# Minibinder variants against a Streptomyces ECF sigma factor

The starting design was a 64-residue minibinder that laid its first and third helices against a mostly helical surface of an ECF subfamily RNA polymerase sigma factor from Streptomyces. All structures and binding changes described here were computed from predicted interfaces, with nothing measured.

Target sequence: MRRRLERGEAAALAELYDRFASLAYGIAQRVLSDEDATARVTREVFGRIWATPDSFDPEQGPMRSWIADEAHRLAVARLRRREGTGAGSAERIRTASTLARADYIVTAMPAPLREALELARGGRTDYREVARELGISDAEARRRLRLGLQLLSSAATYPDGGADDVRREHRG

Starting binder sequence: PSPVEQLIDKLIGNSNADIDEVLSLMREIKSDEKLKGAFIVLALYAIKVFSGENIEKVKEKINE

Here is the predicted structure of the unmutated complex.
Amino acid sequence: MRRRLERGEAAALAELYDRFASLAYGIAQRVLSDEDATARVTREVFGRIWATPDSFDPEQGPMRSWIADEAHRLAVARLRRREGTGAGSAERIRTASTLARADYIVTAMPAPLREALELARGGRTDYREVARELGISDAEARRRLRLGLQLLSSAATYPDGGADDVRREHRG
Amino acid sequence: PSPVEQLIDKLIGNSNADIDEVLSLMREIKSDEKLKGAFIVLALYAIKVFSGENIEKVKEKINE
Repeated sequence: MRRRLERGEAAALAELYDRFASLAYGIAQRVLSDEDATARVTREVFGRIWATPDSFDPEQGPMRSWIADEAHRLAVARLRRREGTGAGSAERIRTASTLARADYIVTAMPAPLREALELARGGRTDYREVARELGISDAEARRRLRLGLQLLSSAATYPDGGADDVRREHRG
Repeated sequence: PSPVEQLIDKLIGNSNADIDEVLSLMREIKSDEKLKGAFIVLALYAIKVFSGENIEKVKEKINE
């Protein structure tokens, strides 16, 4: 894929867009809500791939993950510009960013972990009740709930745009 | 264990989790800027654990 983009093959970008535009849009929409801004971020993700194909590093993860991270970063940056520096703006940005990333992590986590967490949110708060519902051991249910919450908590521990900028500044 | 790990274990391990211990851990987690994302996720989960007066105490901690 990257070599085709480096050669300027428009078909390569079109293939990525067809496969991943809805993912980028969904992530940006969770942060921004504004349909016009969401569409602009979506286009900007693919514009960056086209302009700088070497910004994608296959050793840092799959193309899907890179697109998700880029969509998230661009959406948060746009939200920050719109919120400005007023009272409470940093907290609102962090909350929106955290919830959007947590929602993505739930969709991407292994199905056994997601299934356990959804039962717990639905009123099965005790791991033994989750175990009975899933037909697994108490120890396994507790392990799945712990891993699921640890995964969500770890994925949500970064602050907003500052830390993201450090991870993604390969262009300059 | 970290405060995040301790809170996770209390929230998953018993529907009768001690509210004072939970609120103490939530306060510690909330005070650390690097853990504010974890606080949001775990606080939303904690609302599912409690009811009655205790759920209101959890909601108050979240809004502080």

On binder helix 1, I8 rested against target R146, L149 and Q150, and D9 formed a salt bridge with R146. Binder I12 met target R142, L145 and R146 and made a backbone-to-backbone hydrogen bond with Y127. On helix 3, binder K36 lay against target R94, A38 against S153, I40 against T95 and T98, V41 against L152, Y45 against A120 and L149, and K48 against R121.

All substitutions were in the binder. Each candidate was made from, and compared with, the parent sequence, meaning the best design up to that point.

## 1. Y45→M

Y45→M in helix 3 was strongly disfavored by the calculation. The tyrosine had rested against target A120 and L149, and with methionine the binder could not be placed reliably. A flexible chain, although hydrophobic, probably could not replace the broad face of the ring.

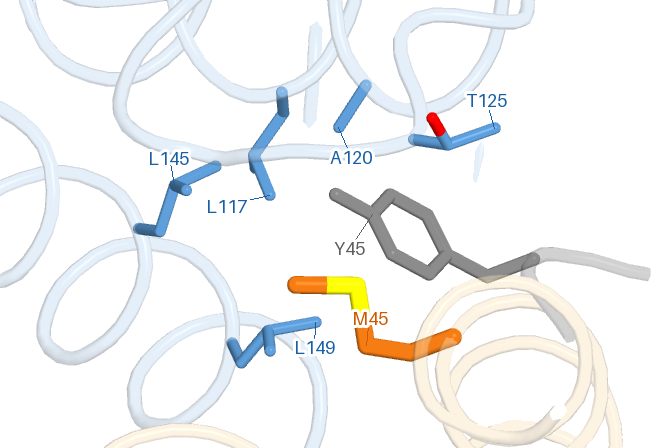
Y45→M beside target L117, A120, T125, L145 and L149, with the old side chain gray, the new one orange and target residues blue. Throughout, dashed lines are the polar contacts of just the one model drawn; the discussion ignores those that don't recur across predictions.

## 2. L11→H

With L11→H in helix 1, predicted affinity was far lower. The leucine had only grazed target T125, yet the variant had no dependable binding arrangement. So light a contact did not explain the loss; leucine may have supported the binder's own fold.

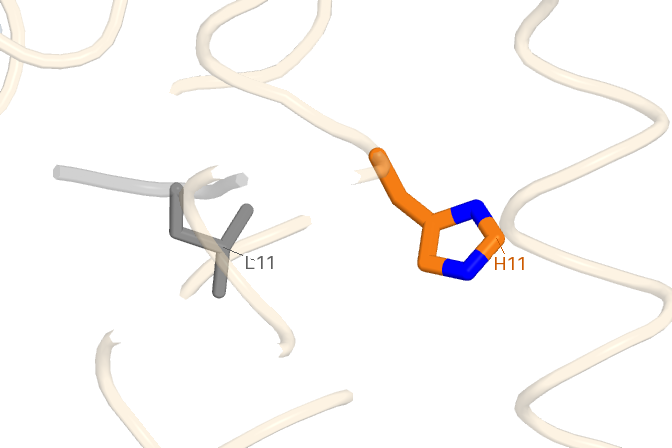
L11→H overlaid on the parent's pose, with no target residue near enough to draw.

## 3. L11→T and N14→H

Together, L11→T and N14→H were expected to reduce affinity sharply. Binder L11 had brushed target T125, and N14, in the following loop, had brushed D126. The variant's placement was uncertain. Neither substitution was tested alone, though the result was consistent with a need for leucine at position 11.

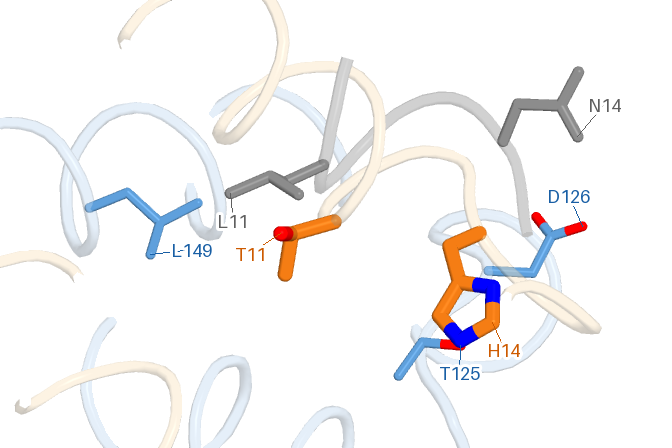
L11→T and N14→H with target T125, D126 and L149.

## 4. N14→P

N14→P raised predicted affinity and entered the parent sequence. Where the asparagine had lightly touched only target D126, proline skimmed D126, Y127 and R128. Proline restricts the backbone, so it may have held the binder loop in a shape that suited this stretch of the target.

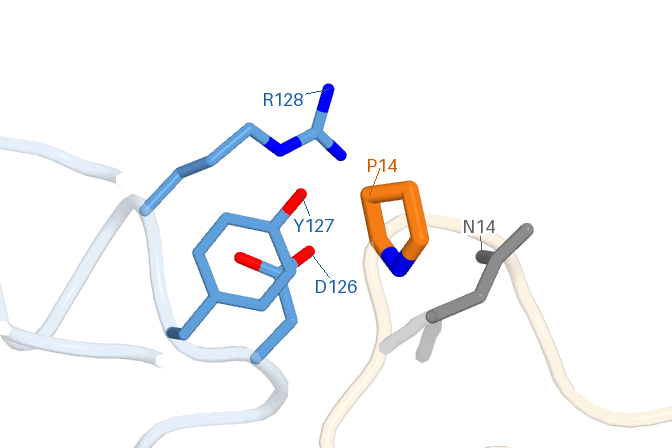
N14→P near target D126, Y127 and R128.

## 5. I12→V

After I12→V in helix 1, the modelled interface deteriorated. Valine kept the contacts with target L145 and R146, but the backbone hydrogen bond to Y127 disappeared. Isoleucine's extra carbon perhaps seated the helix so that the two backbones could meet.

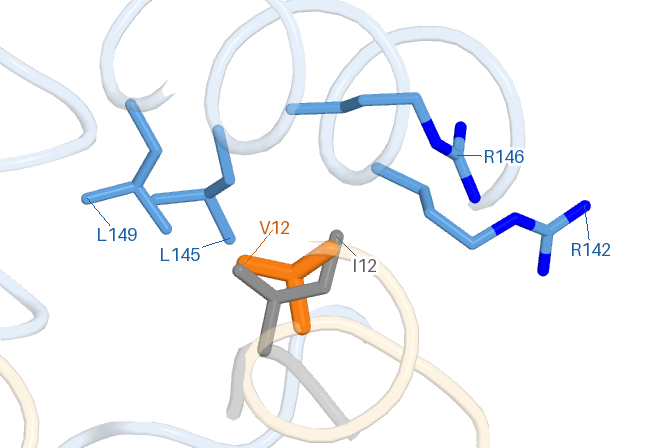
I12→V among target R142, L145, R146 and L149.

## 6. I8→F

I8→F in helix 1 gave a much lower predicted affinity. The isoleucine had nestled against target R146, L149 and Q150, whereas the phenylalanine variant yielded no trustworthy complex. The rigid ring was plausibly the wrong shape for a site that suited a branched aliphatic group.

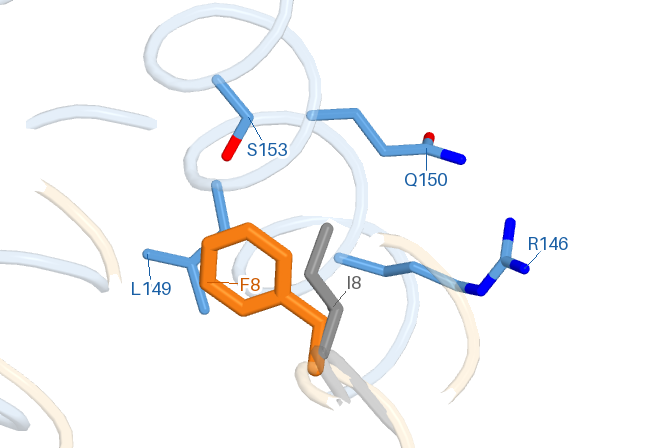
I8→F overlaid on the parent's pose, with target R146, L149, Q150 and S153.

## 7. I12→V and K48→P

The pair I12→V and K48→P was disfavored by the calculation. Valine again lost the hydrogen bond to target Y127. In helix 3, K48 had grazed target R121 and G123, while proline sat against G123 alone. Binder L42 gained contact with target L149, and Y45 with L152, evidently without compensating. Proline can strain a helix, but I12→V was unfavorable by itself, leaving proline's share unclear.

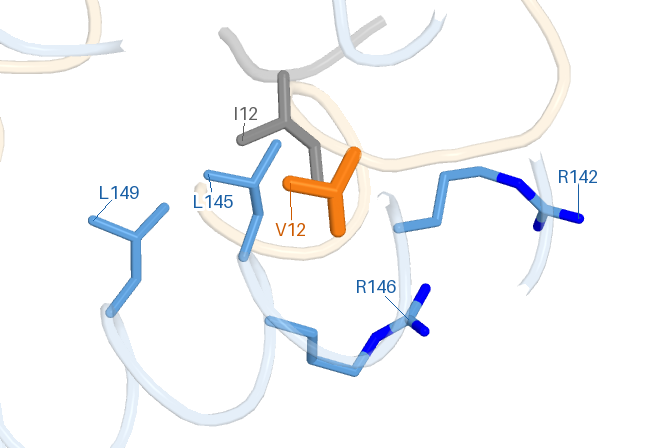
I12→V in the double variant, with target R142, L145, R146 and L149.

## 8. E5→D

E5→D in helix 1 left predicted affinity essentially unchanged and was not carried forward. The shorter acid turned a glancing contact with target Q150 into a hydrogen bond. Such bonds compete with bonds to water, which may explain the lack of benefit.

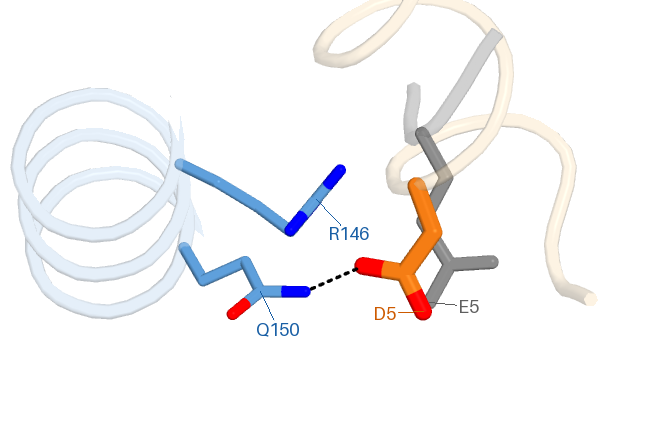
E5→D next to target R146 and Q150.

## 9. Y45→N

With Y45→N, the modelled interface deteriorated severely. The ring that had covered target A120 and L149 gave way to a small polar amide, and no reliable placement emerged. Taken with the methionine result, this suggested that the nonpolar patch needed tyrosine's size and shape.

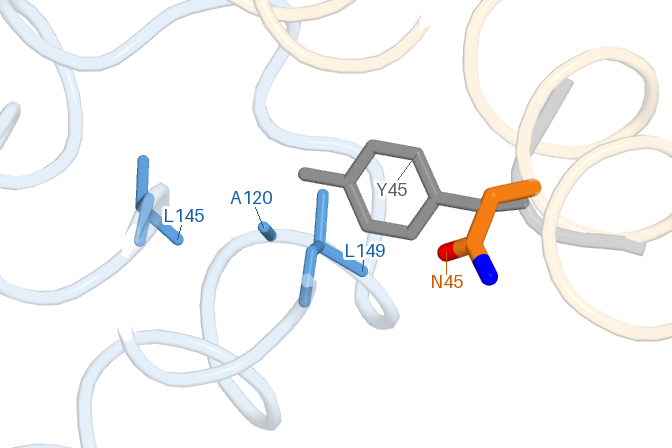
Y45→N overlaid on the parent's pose, with target A120, L145 and L149.

## 10. K34→N

K34→N, in the loop before helix 3, was expected to reduce affinity. Lysine and asparagine both made only marginal contact with target T157. The substitution removed a positive charge, but the contacts did not account for the decline.

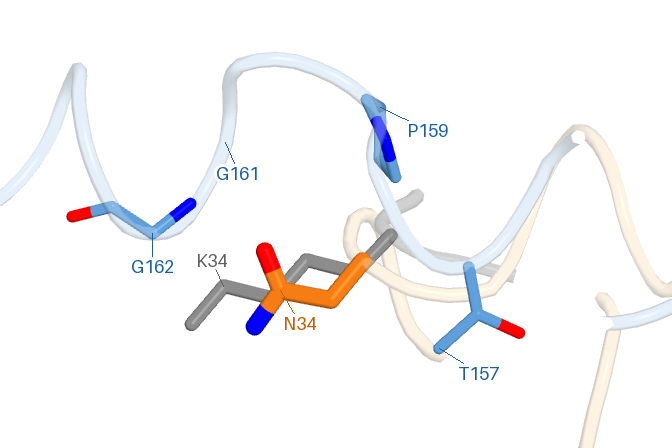
K34→N near target T157, P159, G161 and G162.

## 11. V41→L

For V41→L in helix 3, predicted affinity fell steeply. Valine had fitted against target L152, and the leucine variant could not be positioned with confidence. Leucine is longer and branches farther from the backbone, so it may have crowded a close approach between the helices.

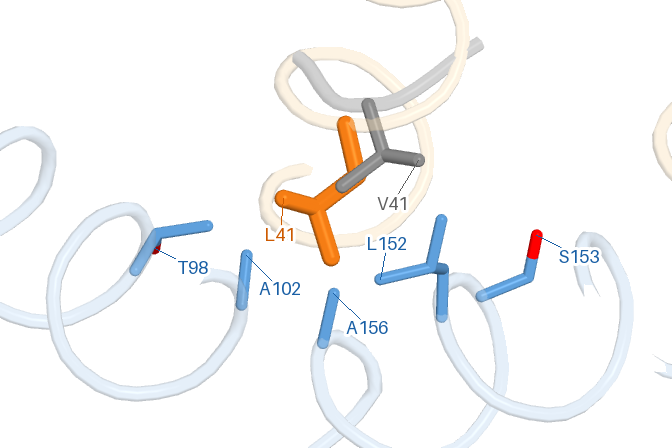
V41→L among target T98, A102, L152, S153 and A156.

## 12. I12→N and K36→F

Combining I12→N with K36→F was heavily disfavored by the calculation. Binder I12 had engaged target L145, R146 and the Y127 backbone, and K36 had lain along target R94. The new arrangement was unresolved. A polar amide in a hydrophobic site was a likely cause, but its effect could not be separated from that of K36→F.

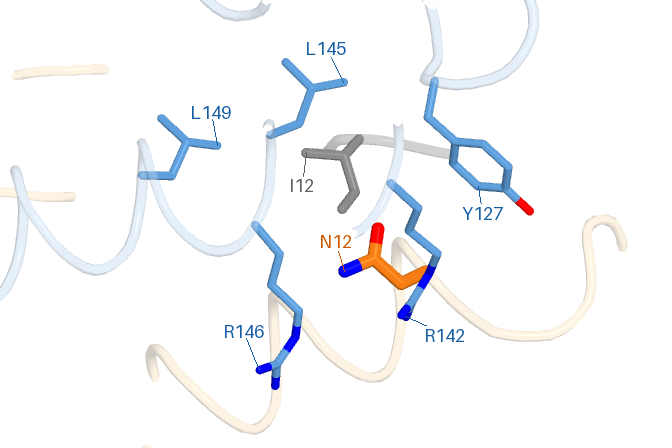
I12→N overlaid on the parent's pose, with target Y127, R142, L145, R146 and L149.

## 13. L44→M

L44→M in helix 3 lowered predicted affinity. Leucine had just reached target L99, whereas methionine made no lasting contact with the target. Binder Y45 gained a contact with target L117, which apparently did not offset having a more mobile, disengaged side chain at position 44.

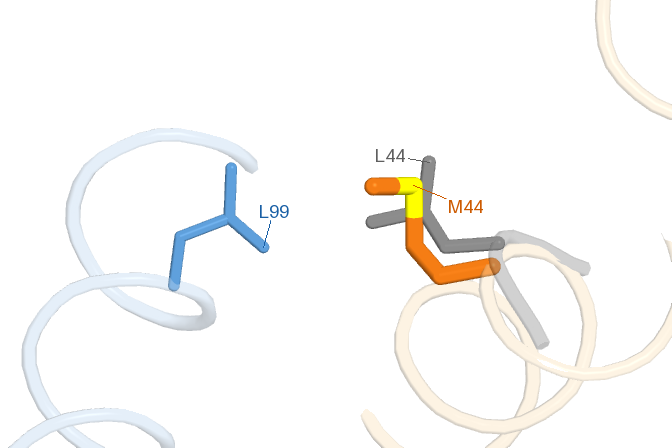
L44→M beside target L99.

## 14. I8→A and K34→T

When I8→A and K34→T were combined, the modelled interface deteriorated greatly. Alanine removed most of the side chain that had met target R146, L149 and Q150, while K34 had only skimmed T157. No credible complex was obtained. Lost packing at position 8 seemed the likelier cause, although position 34 had also been sensitive to substitution.

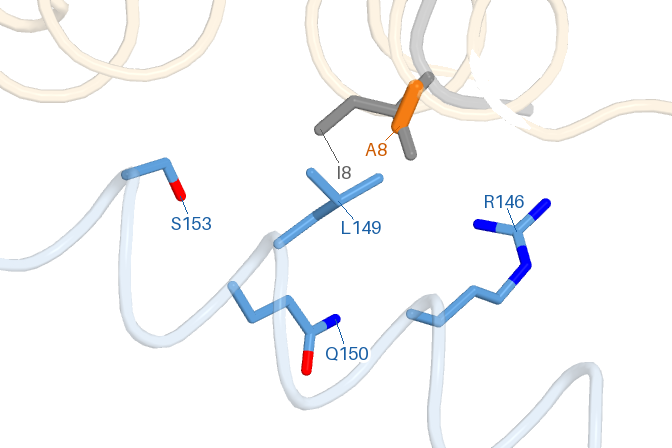
I8→A facing target R146, L149, Q150 and S153.

## 15. D9→Q

D9→Q in helix 1 was expected to reduce affinity by a wide margin. In the parent sequence, the aspartate formed salt bridges with target R142 and R146. With neutral glutamine the binding geometry became uncertain, probably because those arginines lacked a negative partner.

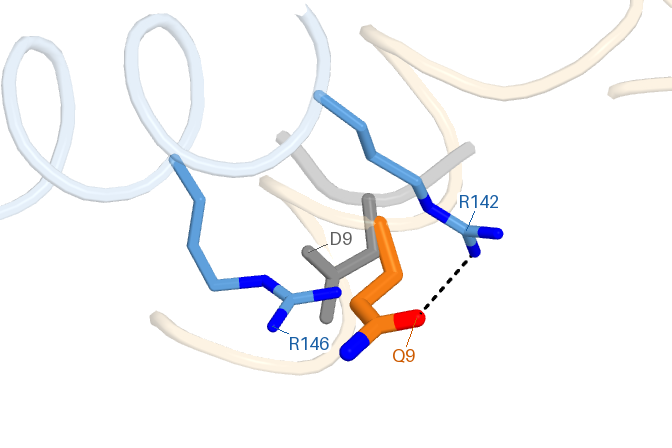
D9→Q opposite target R142 and R146.

## 16. L42→F

With L42→F in helix 3, predicted affinity was much lower. Leucine had made faint contact with target S153, and the variant had no well-defined placement. That contact explained little, though the larger ring might have crowded either the interface or the binder's core.

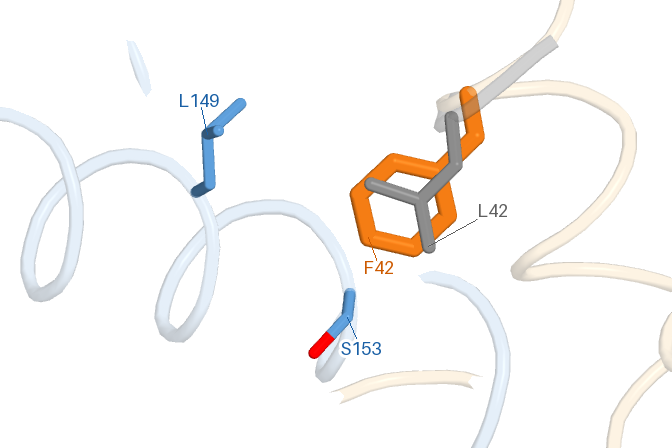
L42→F near target L149 and S153.

## 17. G13→D and I47→V

G13→D with I47→V was favored by the calculation, and both joined the parent sequence. The loop glycine had only brushed target D126 and Y127. Aspartate leaned on Y127 and formed a salt bridge with R128, though it also approached the like charge of D126. In helix 3, position 47 had no persistent target contact before or after. Binder I12 gained contact with target R142, and L42 with S153. The salt bridge was a plausible source of the gain, but neither substitution was isolated.

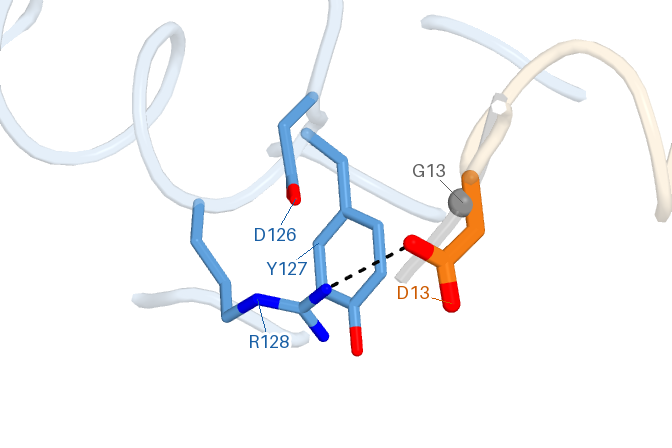
G13→D beside target D126, Y127 and R128.

## 18. V4→M and E5→V

V4→M and E5→V, both in helix 1, made no appreciable difference to predicted affinity, and the parent sequence was retained. Methionine settled against target S153, which V4 had hardly reached. Valine at position 5 grazed target R146 and Q150, where glutamate had grazed Q150. This end of the helix appeared tolerant, although opposing effects could have cancelled.

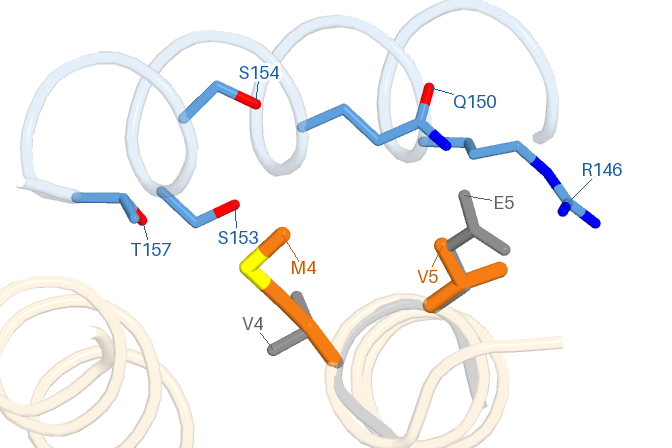
V4→M and E5→V with target R146, Q150, S153, S154 and T157.

## 19. L44→H

L44→H improved the modelled interface and was kept. Histidine rested against target L99, which leucine had only just touched, and binder I40 gained contact with target R94. The flat ring perhaps offered L99 a better surface than either leucine or flexible methionine.

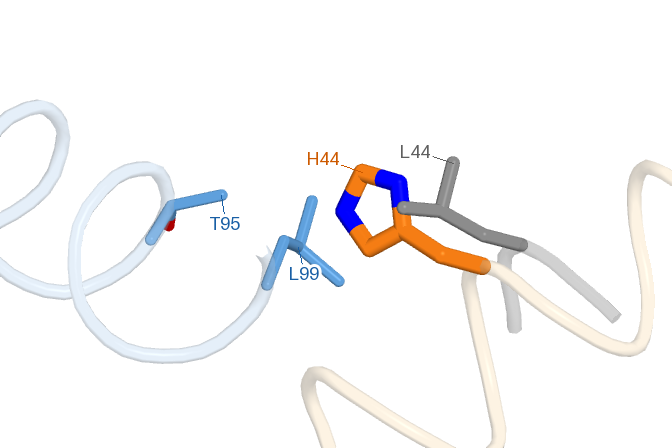
L44→H next to target T95 and L99.

## The resulting design

The best design was candidate 19, which carried G13→D, N14→P, L44→H and I47→V. Its predicted affinity was far higher than that of the starting design, and its interface was modelled with confidence.

Final binder sequence: PSPVEQLIDKLIDPSNADIDEVLSLMREIKSDEKLKGAFIVLAHYAVKVFSGENIEKVKEKINE

The two helices still carried the interface, now with more help from the loops. Binder D13 paired with target R128, P14 lay against T125 and D126, and S15 hydrogen-bonded to D126. Binder E33 formed a salt bridge with target R94, which also lay close to the like-charged binder K36.

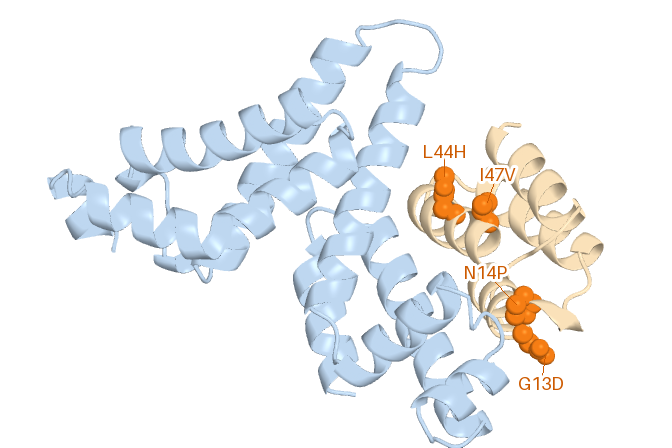
The final complex, with the target pale blue, the binder pale orange and side chains that differ from the start as orange spheres.

## What the predictions favored

On binder helix 1, the predictions favored isoleucine at positions 8 and 12 against the target helix bearing L145, R146 and L149, with the backbone hydrogen bond to Y127 intact. They also favored aspartate at position 9, facing the target's arginines. The following loop benefited from proline at 14 and probably from an acid at 13 reaching target R128.

On helix 3, the preferred residues were a compact valine at 41 against target L152, a histidine ring at 44 against L99, and a large aromatic tyrosine at 45 against L149.

The changes to avoid, by these calculations, were added bulk at binder positions 8, 41 or 42, a shorter side chain at 12, and loss of the charge at 9 or the ring at 45. Methionine at 44 and the polar replacements tried for L11 and K34 were also disfavored, even though those positions made little contact with the target.